# Shaping a minibinder against 4a-hydroxytetrahydrobiopterin dehydratase

The target was 4a-hydroxytetrahydrobiopterin dehydratase from *Glutamicibacter protophormiae*: MANVAAPCNDGHEKGAPPLVVSSGIVFRRGTMTETGPLPRVQVWQLMDELQDWELGERLLSASYRFDTTATALEFIAVIGLAAEQLNHHPTVDWRYESVHVGISLRSVHGIAARDFELAARISEEAAKLEGLAVEGDPR

The starting design was a 69-residue minibinder: ESTEEKYVEVGGRRFPFEIPPSSELTAGEKVEQFKELARQFLKRYEKGEISFDDLQQILQFLWRLFFSQ

Backbone model:
């Protein structure tokens, strides 16, 4: 029974970003630090689930190639939707059928739950559009 | 009057466009407006009226206009 007050009681601070509720141990307090970096061991485990993405010092990034420029345009539009829904806005660098996405990190290798959530959503949308993950900057 | 006139400037050229007043676009409406404008500029690129570099800068500006902040 999670009894929460207005800010985080319903699992939503503004109704946009979902809370990371993995167990009864991390209820409101862990969720309130969702913008803070995750433990390093957990980051490495999460990066194994985010194989499209590269973890730089202060940047979590991925590059995708699509069949056509039109499909790449659809992809950046759905990234826009995800950014609005999650209230977390990546950088997008588009060129022809290739798209590079970057999520700025607040500290060196400091991936927060919200960064992982955005990256996972972007990977999901890329897969729906049959995007091919490529290494590095698509330039 | 019920739309806002906007411009994107690329390489010293200005490309006008109009969007609904900014105050009440939902996320879905933002997506649809962005896609409509993007298609218009893509067609201009396909016709040779703008370069790819122009198109890229225009689309990156439009994306930031609708989805950044």
């Amino acid at each position: 029974m999670a009894n929460v007050a207005a800010p985080c009681n319903d699992g939503h601070e503004k109704g946009a970003p979902p809370l990371v509720v993995s167990s009864g141990i991390v209820f409101r307090r862990g969720t309130m630090t969702e913008t803070g970096p995750l433990p390093r061991v957990q980051v490495w485990q999460l990066m194994d689930e985010l194989q499209d993405w590269e973890l730089g010092e202060r940047l979590l990034s991925a590059s995708y190639r699509f069949d056509t420029t039109a499909t790449a345009l659809e992809f950046i539009a759905v990234i826009g939707l995800a950014a609005e829904q999650l209230n977390h806005h990546p950088t997008v660098d588009w060129r022809y059928e290739s798209v590079h996405v970057g999520i700025s990190l607040r500290s060196v290798h400091g991936i927060a739950a919200r960064d992982f959530e955005l990256a996972a959503r972007i990977s999901e949308e890329a897969a729906k559009l049959e995007g091919l993950a490529v290494e590095g900057d698509p330039r | 009057e019920s739309t806002e006139e906007k411009y994107v400037e690329v390489g010293g050229r200005r490309f006008p466009f109009e969007i609904p007043p900014s105050s009440e676009l939902t996320a879905g409406e933002k997506v649809e407006q962005f896609k409509e404008l993007a298609r218009q500029f893509l067609k201009r690129y396909e016709k040779g009226e703008i370069s790819f570099d122009d198109l890229q800068q225009i689309l990156q500006f439009l994306w930031r206009l609708f989805f950044s902040q």

The site combined a target helix, running from Thr69 to Glu84, with a neighbouring loop and strand spanning His89 to Tyr96. The target's Leu73, Ile76, Ala77 and Trp94 formed a hydrophobic surface bordered by its acidic Glu74, Glu84 and Asp93. Two binder helices and a trailing loop lay against this site.

All structures and binding outcomes described here were predicted by computation, and none came from an assay. Each step mutated the parent sequence, meaning the best binder up to that point.

## The second helix and trailing loop

In step 1, the F52L/F67G variant was predicted to bind far worse and was dropped. Binder Phe52 had rested on target Trp94, Arg95 and Tyr96, and the loop's Phe67 on target Gly80. With aromatic rings removed from both ends of the interface, the binder could not be placed reliably.

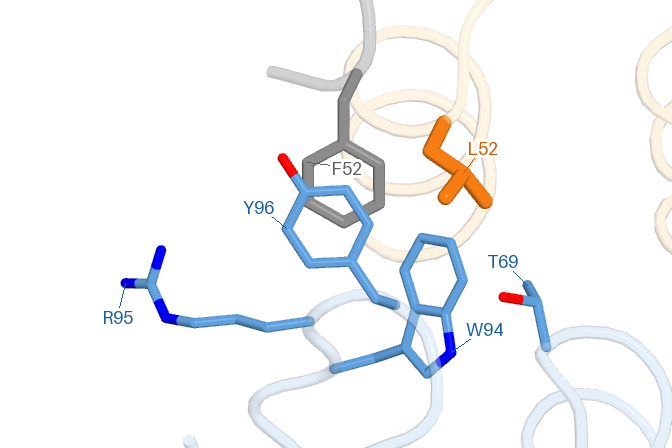
F52L is shown with the old side chain gray, the new one orange, and target Thr69, Trp94, Arg95 and Tyr96 blue. Each close-up shows one of several predicted models, with close polar atoms joined by dashes; the discussion ignores those that don't recur across predictions.

In step 2, L55M was predicted to be highly beneficial and entered the parent sequence. Like leucine, methionine reached from the second helix to target Trp94, and its flexible chain may have fitted the ring better. Elsewhere, binder Phe67 gained contact with target Glu84, while binder Gln60 lost its hydrogen bond to target Asp93.

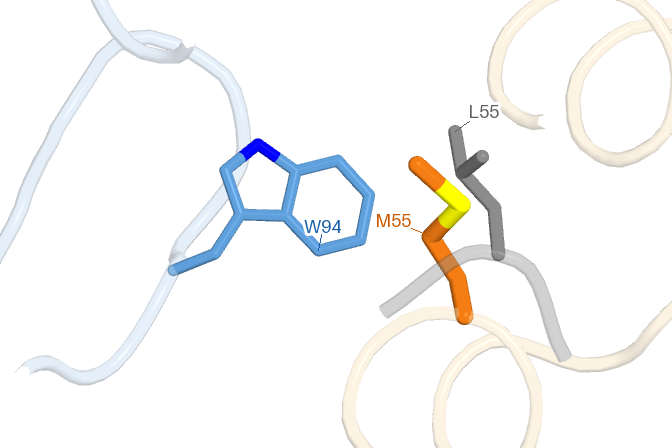
L55M is shown beside target Trp94.

## Along the target helix

In step 3, F34V/F66Y greatly decreased the computed affinity. Phe34, in the binder's first helix, had covered target Ile76 and Ala77, whereas binder Phe66 had only grazed target Glu84. No dependable complex emerged. The shortened side chain at 34 was a plausible cause, although the pair did not isolate it.

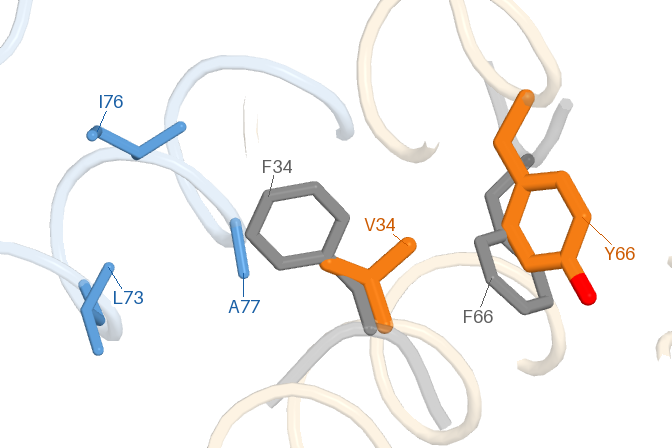
F34V/F66Y is shown with target Leu73, Ile76 and Ala77.

The L42S/F67L variant of step 4 was discarded, with much weaker predicted binding. Binder Leu42 had touched target Thr69 and Leu73, and binder Phe67 had lain across target Ala77, Gly80 and Glu84. Both mutations removed hydrophobic surface, perhaps explaining why the binder found no convincing position.

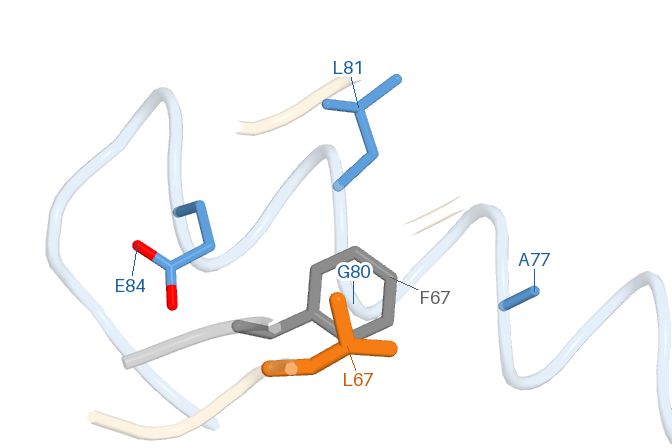
F67L is shown with target Ala77, Gly80, Leu81 and Glu84.

In step 5, F34M/A38V was expected to be strongly detrimental. Binder Met34 still met target Ala77 but no longer its Ile76, while binder Val38 kept alanine's contact with target Leu73. Binder Tyr45 also lost its hydrogen bond to target Tyr96, suggesting a disturbance further along the first helix.

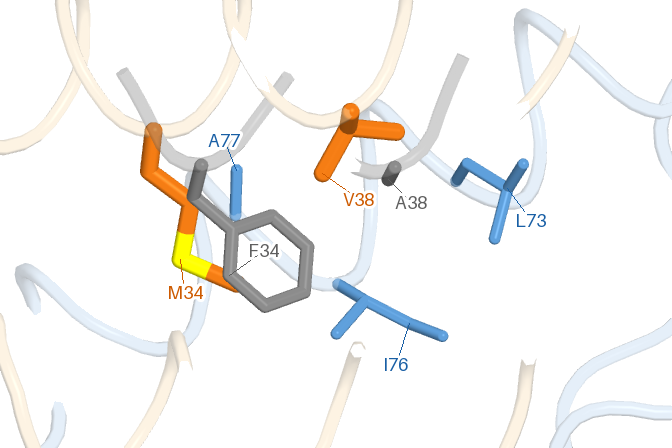
F34M/A38V is shown with target Leu73, Ile76 and Ala77.

## Between the target's helix and strand

In step 6, L59M/Q60I sharply lowered the modelled affinity. Binder Met59 preserved leucine's contacts with target Leu73 and Trp94. Isoleucine's side chain, however, could not replace the hydrogen bond from binder Gln60 to the backbone of target Val92, and binder Tyr45 came away from target Tyr96.

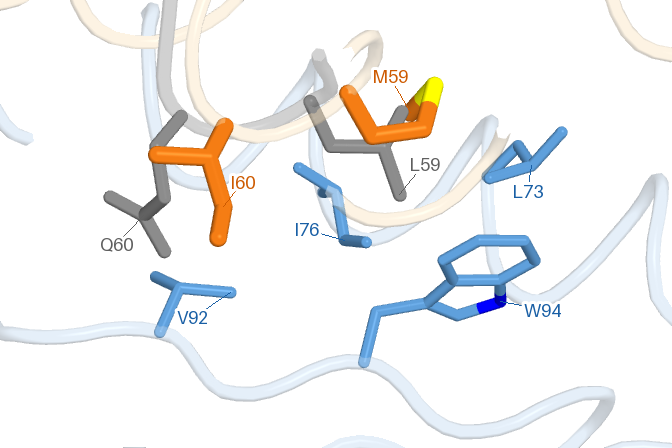
L59M/Q60I is shown with target Leu73, Ile76, Val92 and Trp94.

The L42D/F52L variant of step 7 was predicted to bind worse and was set aside. Binder Asp42 made no lasting contact, plausibly because a charge suited the surface near target Leu73 poorly. Binder Leu52 kept target Tyr96 but lost its Trp94 and Arg95. The binder shifted, and new hydrogen bonds to the target backbone apparently failed to compensate.

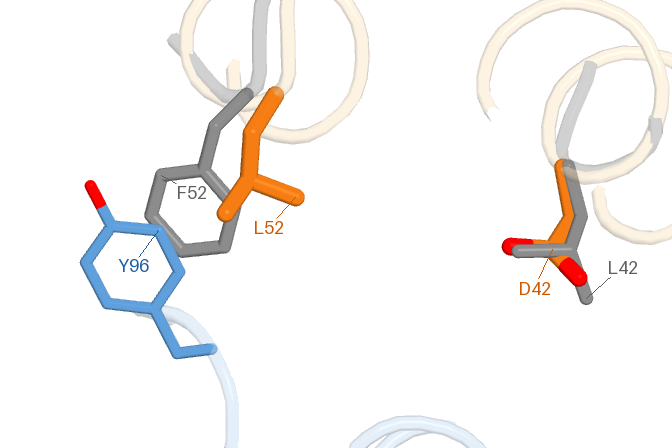
L42D/F52L is shown with target Tyr96, the old binder overlaid on the new pose.

In step 8, F34A was predicted to be severely detrimental. Alanine removed the ring that had covered target Ile76 and Ala77, leaving no reliable binding arrangement. Because this mutation came alone, it directly implicated the binder's Phe34 side chain as an anchor.

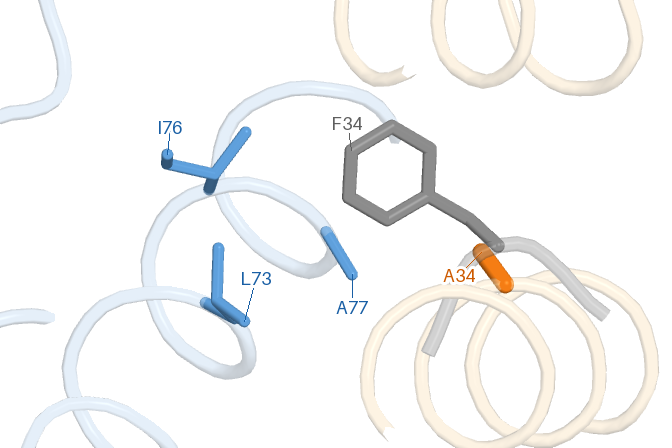
F34A is shown with target Leu73, Ile76 and Ala77.

In step 9, W63F left the computed affinity about the same and was not retained. From the second helix, phenylalanine kept tryptophan's contacts with target Ile76, Ile79, Gly80 and Val92, losing only that with Pro90. The smaller ring seemed sufficient for this patch.

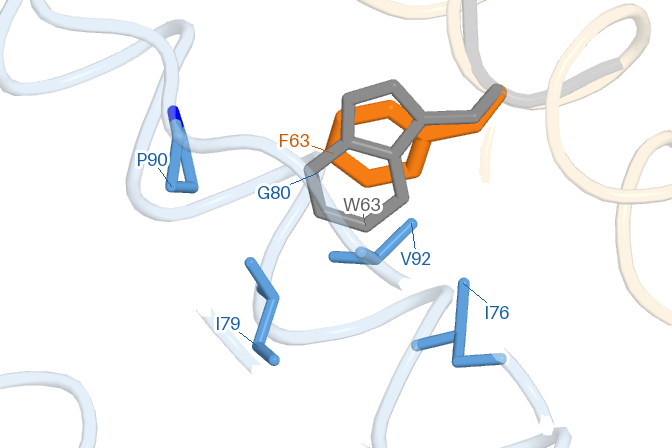
W63F is shown with target Ile76, Ile79, Gly80, Pro90 and Val92, the old binder overlaid on the new pose.

## The acidic rim and its neighbours

The K35R/F67L variant of step 10 was rejected, with far poorer predicted binding. Binder Arg35 preserved lysine's salt bridge to target Glu74 but not its packing there. Binder Leu67 kept the backbone hydrogen bond to target His89 but left target Ala77 and Gly80, and the binder moved. A flat ring may better suit the shallow surface over a glycine.

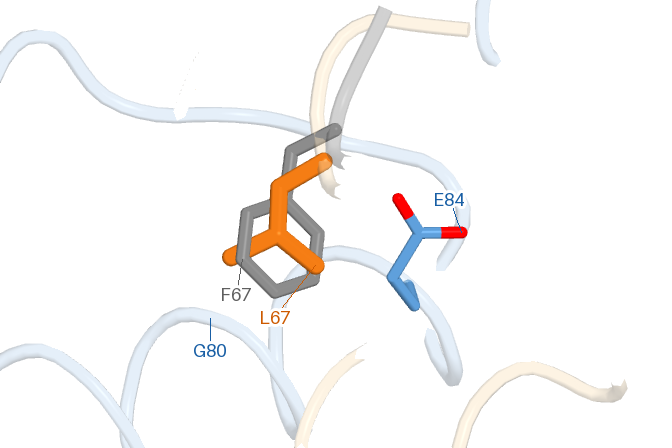
F67L is shown with target Gly80 and Glu84, the old binder overlaid on the new pose.

In step 11, L59V/F67T was expected to harm binding. The shorter binder Val59 reached target Trp94 but no longer its Leu73. Binder Thr67 merely brushed target Gly80, Glu84 and His89, so reduced hydrophobic packing at either position could have contributed.

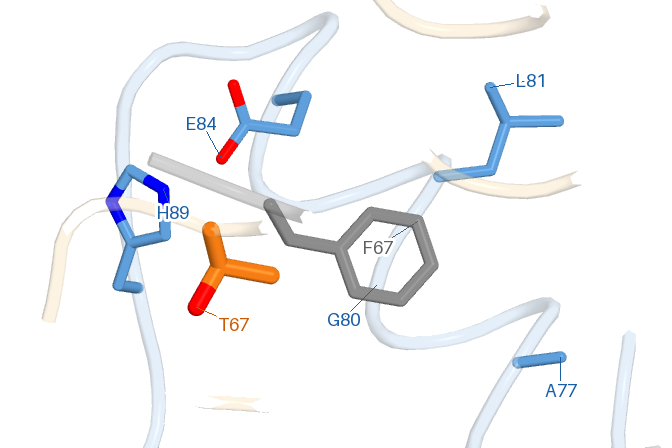
F67T is shown with target Ala77, Gly80, Leu81, Glu84 and His89.

In step 12, R39L/Q60R increased the predicted affinity, and both mutations joined L55M in the parent sequence. Binder Arg39 had made no persistent contact, whereas leucine settled against target Ala70. Binder Arg60 exchanged glutamine's hydrogen bond to the target's Val92 backbone for a salt bridge with its Asp93. The gain could have come from packing, charge pairing or both.

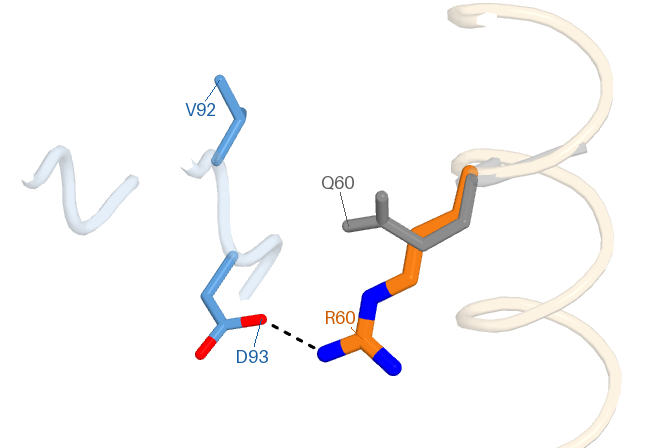
Q60R is shown with target Val92 and Asp93.

The A38R/F67N variant of step 13 was modelled as binding far worse and was dropped. It put a long, charged side chain where alanine had met target Leu73, and a polar amide where phenylalanine had covered target Ala77, Gly80 and Leu81. Neither seemed suited to these nonpolar surfaces, and the binder's placement became uncertain.

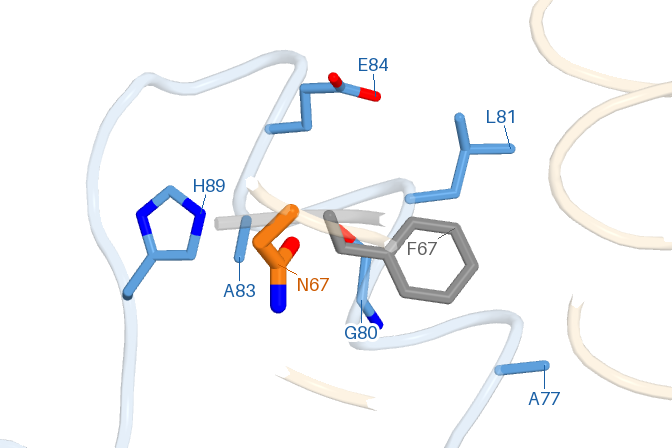
F67N is shown with target Ala77, Gly80, Leu81 and His89, the variant overlaid on the earlier pose.

## The first helix and central surface

In step 14, F34Y was predicted to be roughly neutral, so the parent sequence kept phenylalanine. Tyrosine made the same contacts with target Ile76 and Ala77. Together with the alanine, valine and methionine variants, this suggested that position 34 needed an aromatic ring and tolerated a hydroxyl.

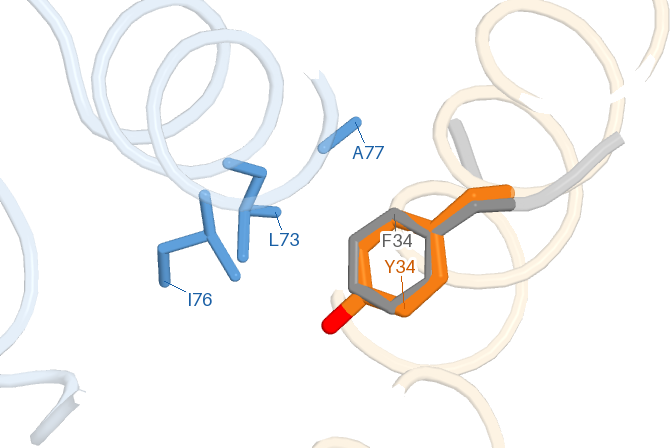
F34Y is shown with target Leu73, Ile76 and Ala77.

In step 15, L42F decreased the computed affinity. The binder's new ring stayed on target Thr69 but traded target Leu73 for Trp94. Leucine's shape may have fitted better, although the contacts alone did not explain the loss.

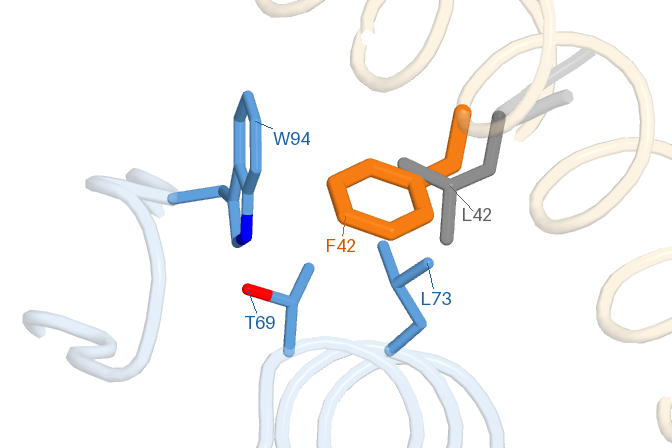
L42F is shown with target Thr69, Leu73 and Trp94.

The K35H/L39R variant of step 16 was predicted to bind much worse and was discarded. Binder His35 lay against target Leu73 and Ala77, giving up the salt bridge to its Glu74, as might be expected of a shorter, mostly uncharged side chain. The restored binder Arg39 lost leucine's contact with target Ala70, and the binder shifted.

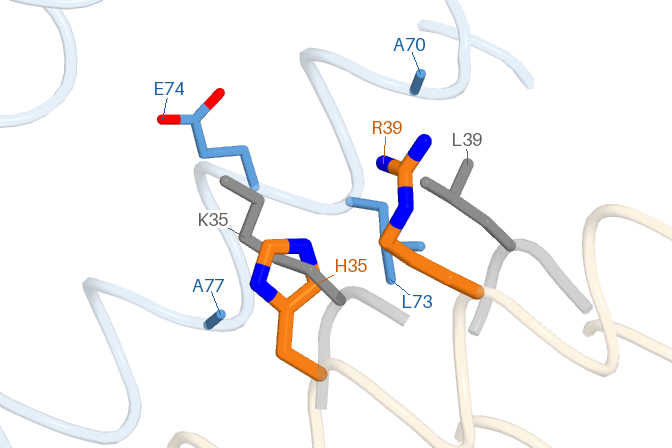
K35H/L39R is shown with target Ala70, Leu73, Glu74 and Ala77.

In step 17, L39Y/L59F was expected to be very damaging to binding. Binder position 39 switched from target Ala70 to Leu73, and position 59 from target Leu73 to Ile76 while keeping Trp94. The binder moved, and its Tyr45 lost the hydrogen bond to target Tyr96, possibly because the larger rings crowded the interface.

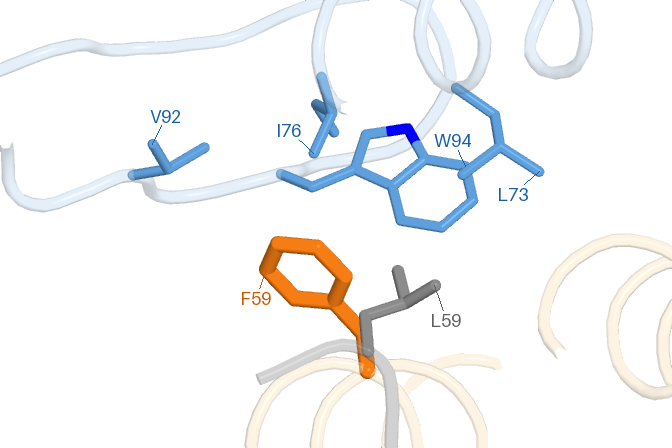
L59F is shown with target Leu73, Ile76, Val92 and Trp94.

## Around target His89 and Glu74

In step 18, W63F/S68P raised the predicted affinity, and both mutations were carried forward. Binder Phe63 lost tryptophan's hydrogen bond to the target's Ile76 backbone and its contact with target His89, but gained target Ile79. Binder Pro68 only skimmed target Glu84 and His89, while binder Gln69 newly rested against that histidine. Since W63F alone had been neutral in an earlier parent, proline may have helped by restraining the loop, though it was never tested alone.

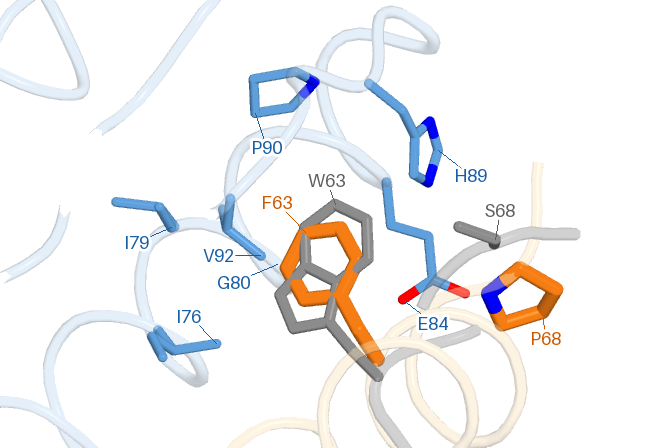
W63F/S68P is shown with target Ile76, Ile79, Gly80, Glu84, His89, Pro90 and Val92.

The K35Q/A38E variant of step 19 was dropped, with far weaker predicted binding. Glutamine removed the positive charge paired with target Glu74, and glutamate introduced a negative one where alanine had touched target Leu73. No trustworthy complex was obtained, perhaps reflecting lost attraction, new repulsion or the cost of burying a charge.

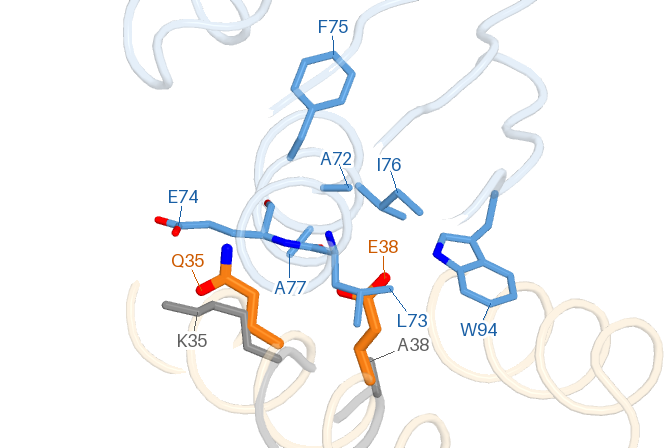
K35Q/A38E is shown with target Leu73, Glu74, Ile76 and Ala77, the variant overlaid on the earlier pose.

## The whole interface

The best design carried L39 in place of arginine along with L55M/Q60R/W63F/S68P, and was predicted to bind far better than the start: ESTEEKYVEVGGRRFPFEIPPSSELTAGEKVEQFKELALQFLKRYEKGEISFDDMQQILRFLFRLFFPQ

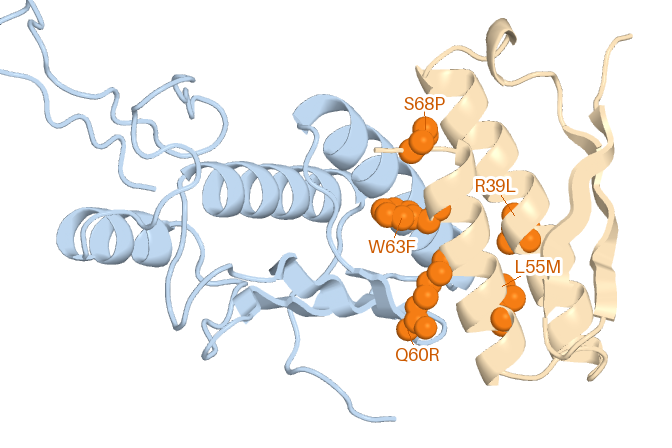
The final complex is shown with the target pale blue, the binder pale orange and side chains differing from the start as orange spheres.

The predictions favored a binder with aromatic rings along the target helix. The clearest case was phenylalanine or tyrosine at binder position 34, over target Ile76 and Ala77. Position 63 accepted phenylalanine or tryptophan. Phenylalanine also appeared preferable at 52, beside target Trp94 and Tyr96, and at 67, over target Gly80, although these positions changed only in paired mutations.

Between the rings, the favored binder side chains were nonpolar and of modest size: Ala38, Leu39, Leu42, Met55 and Leu59, covering the surface around target Leu73 and Trp94. At the rim, binder Lys30, Lys35 and Arg60 paired with target Glu84, Glu74 and Asp93 respectively, and binder Tyr45 hydrogen-bonded to target Tyr96.

The predictions argued against removing the aromatic anchors, enlarging the leucines into rings, placing polar or charged groups at binder positions 38 and 42, and giving up the lysine facing target Glu74.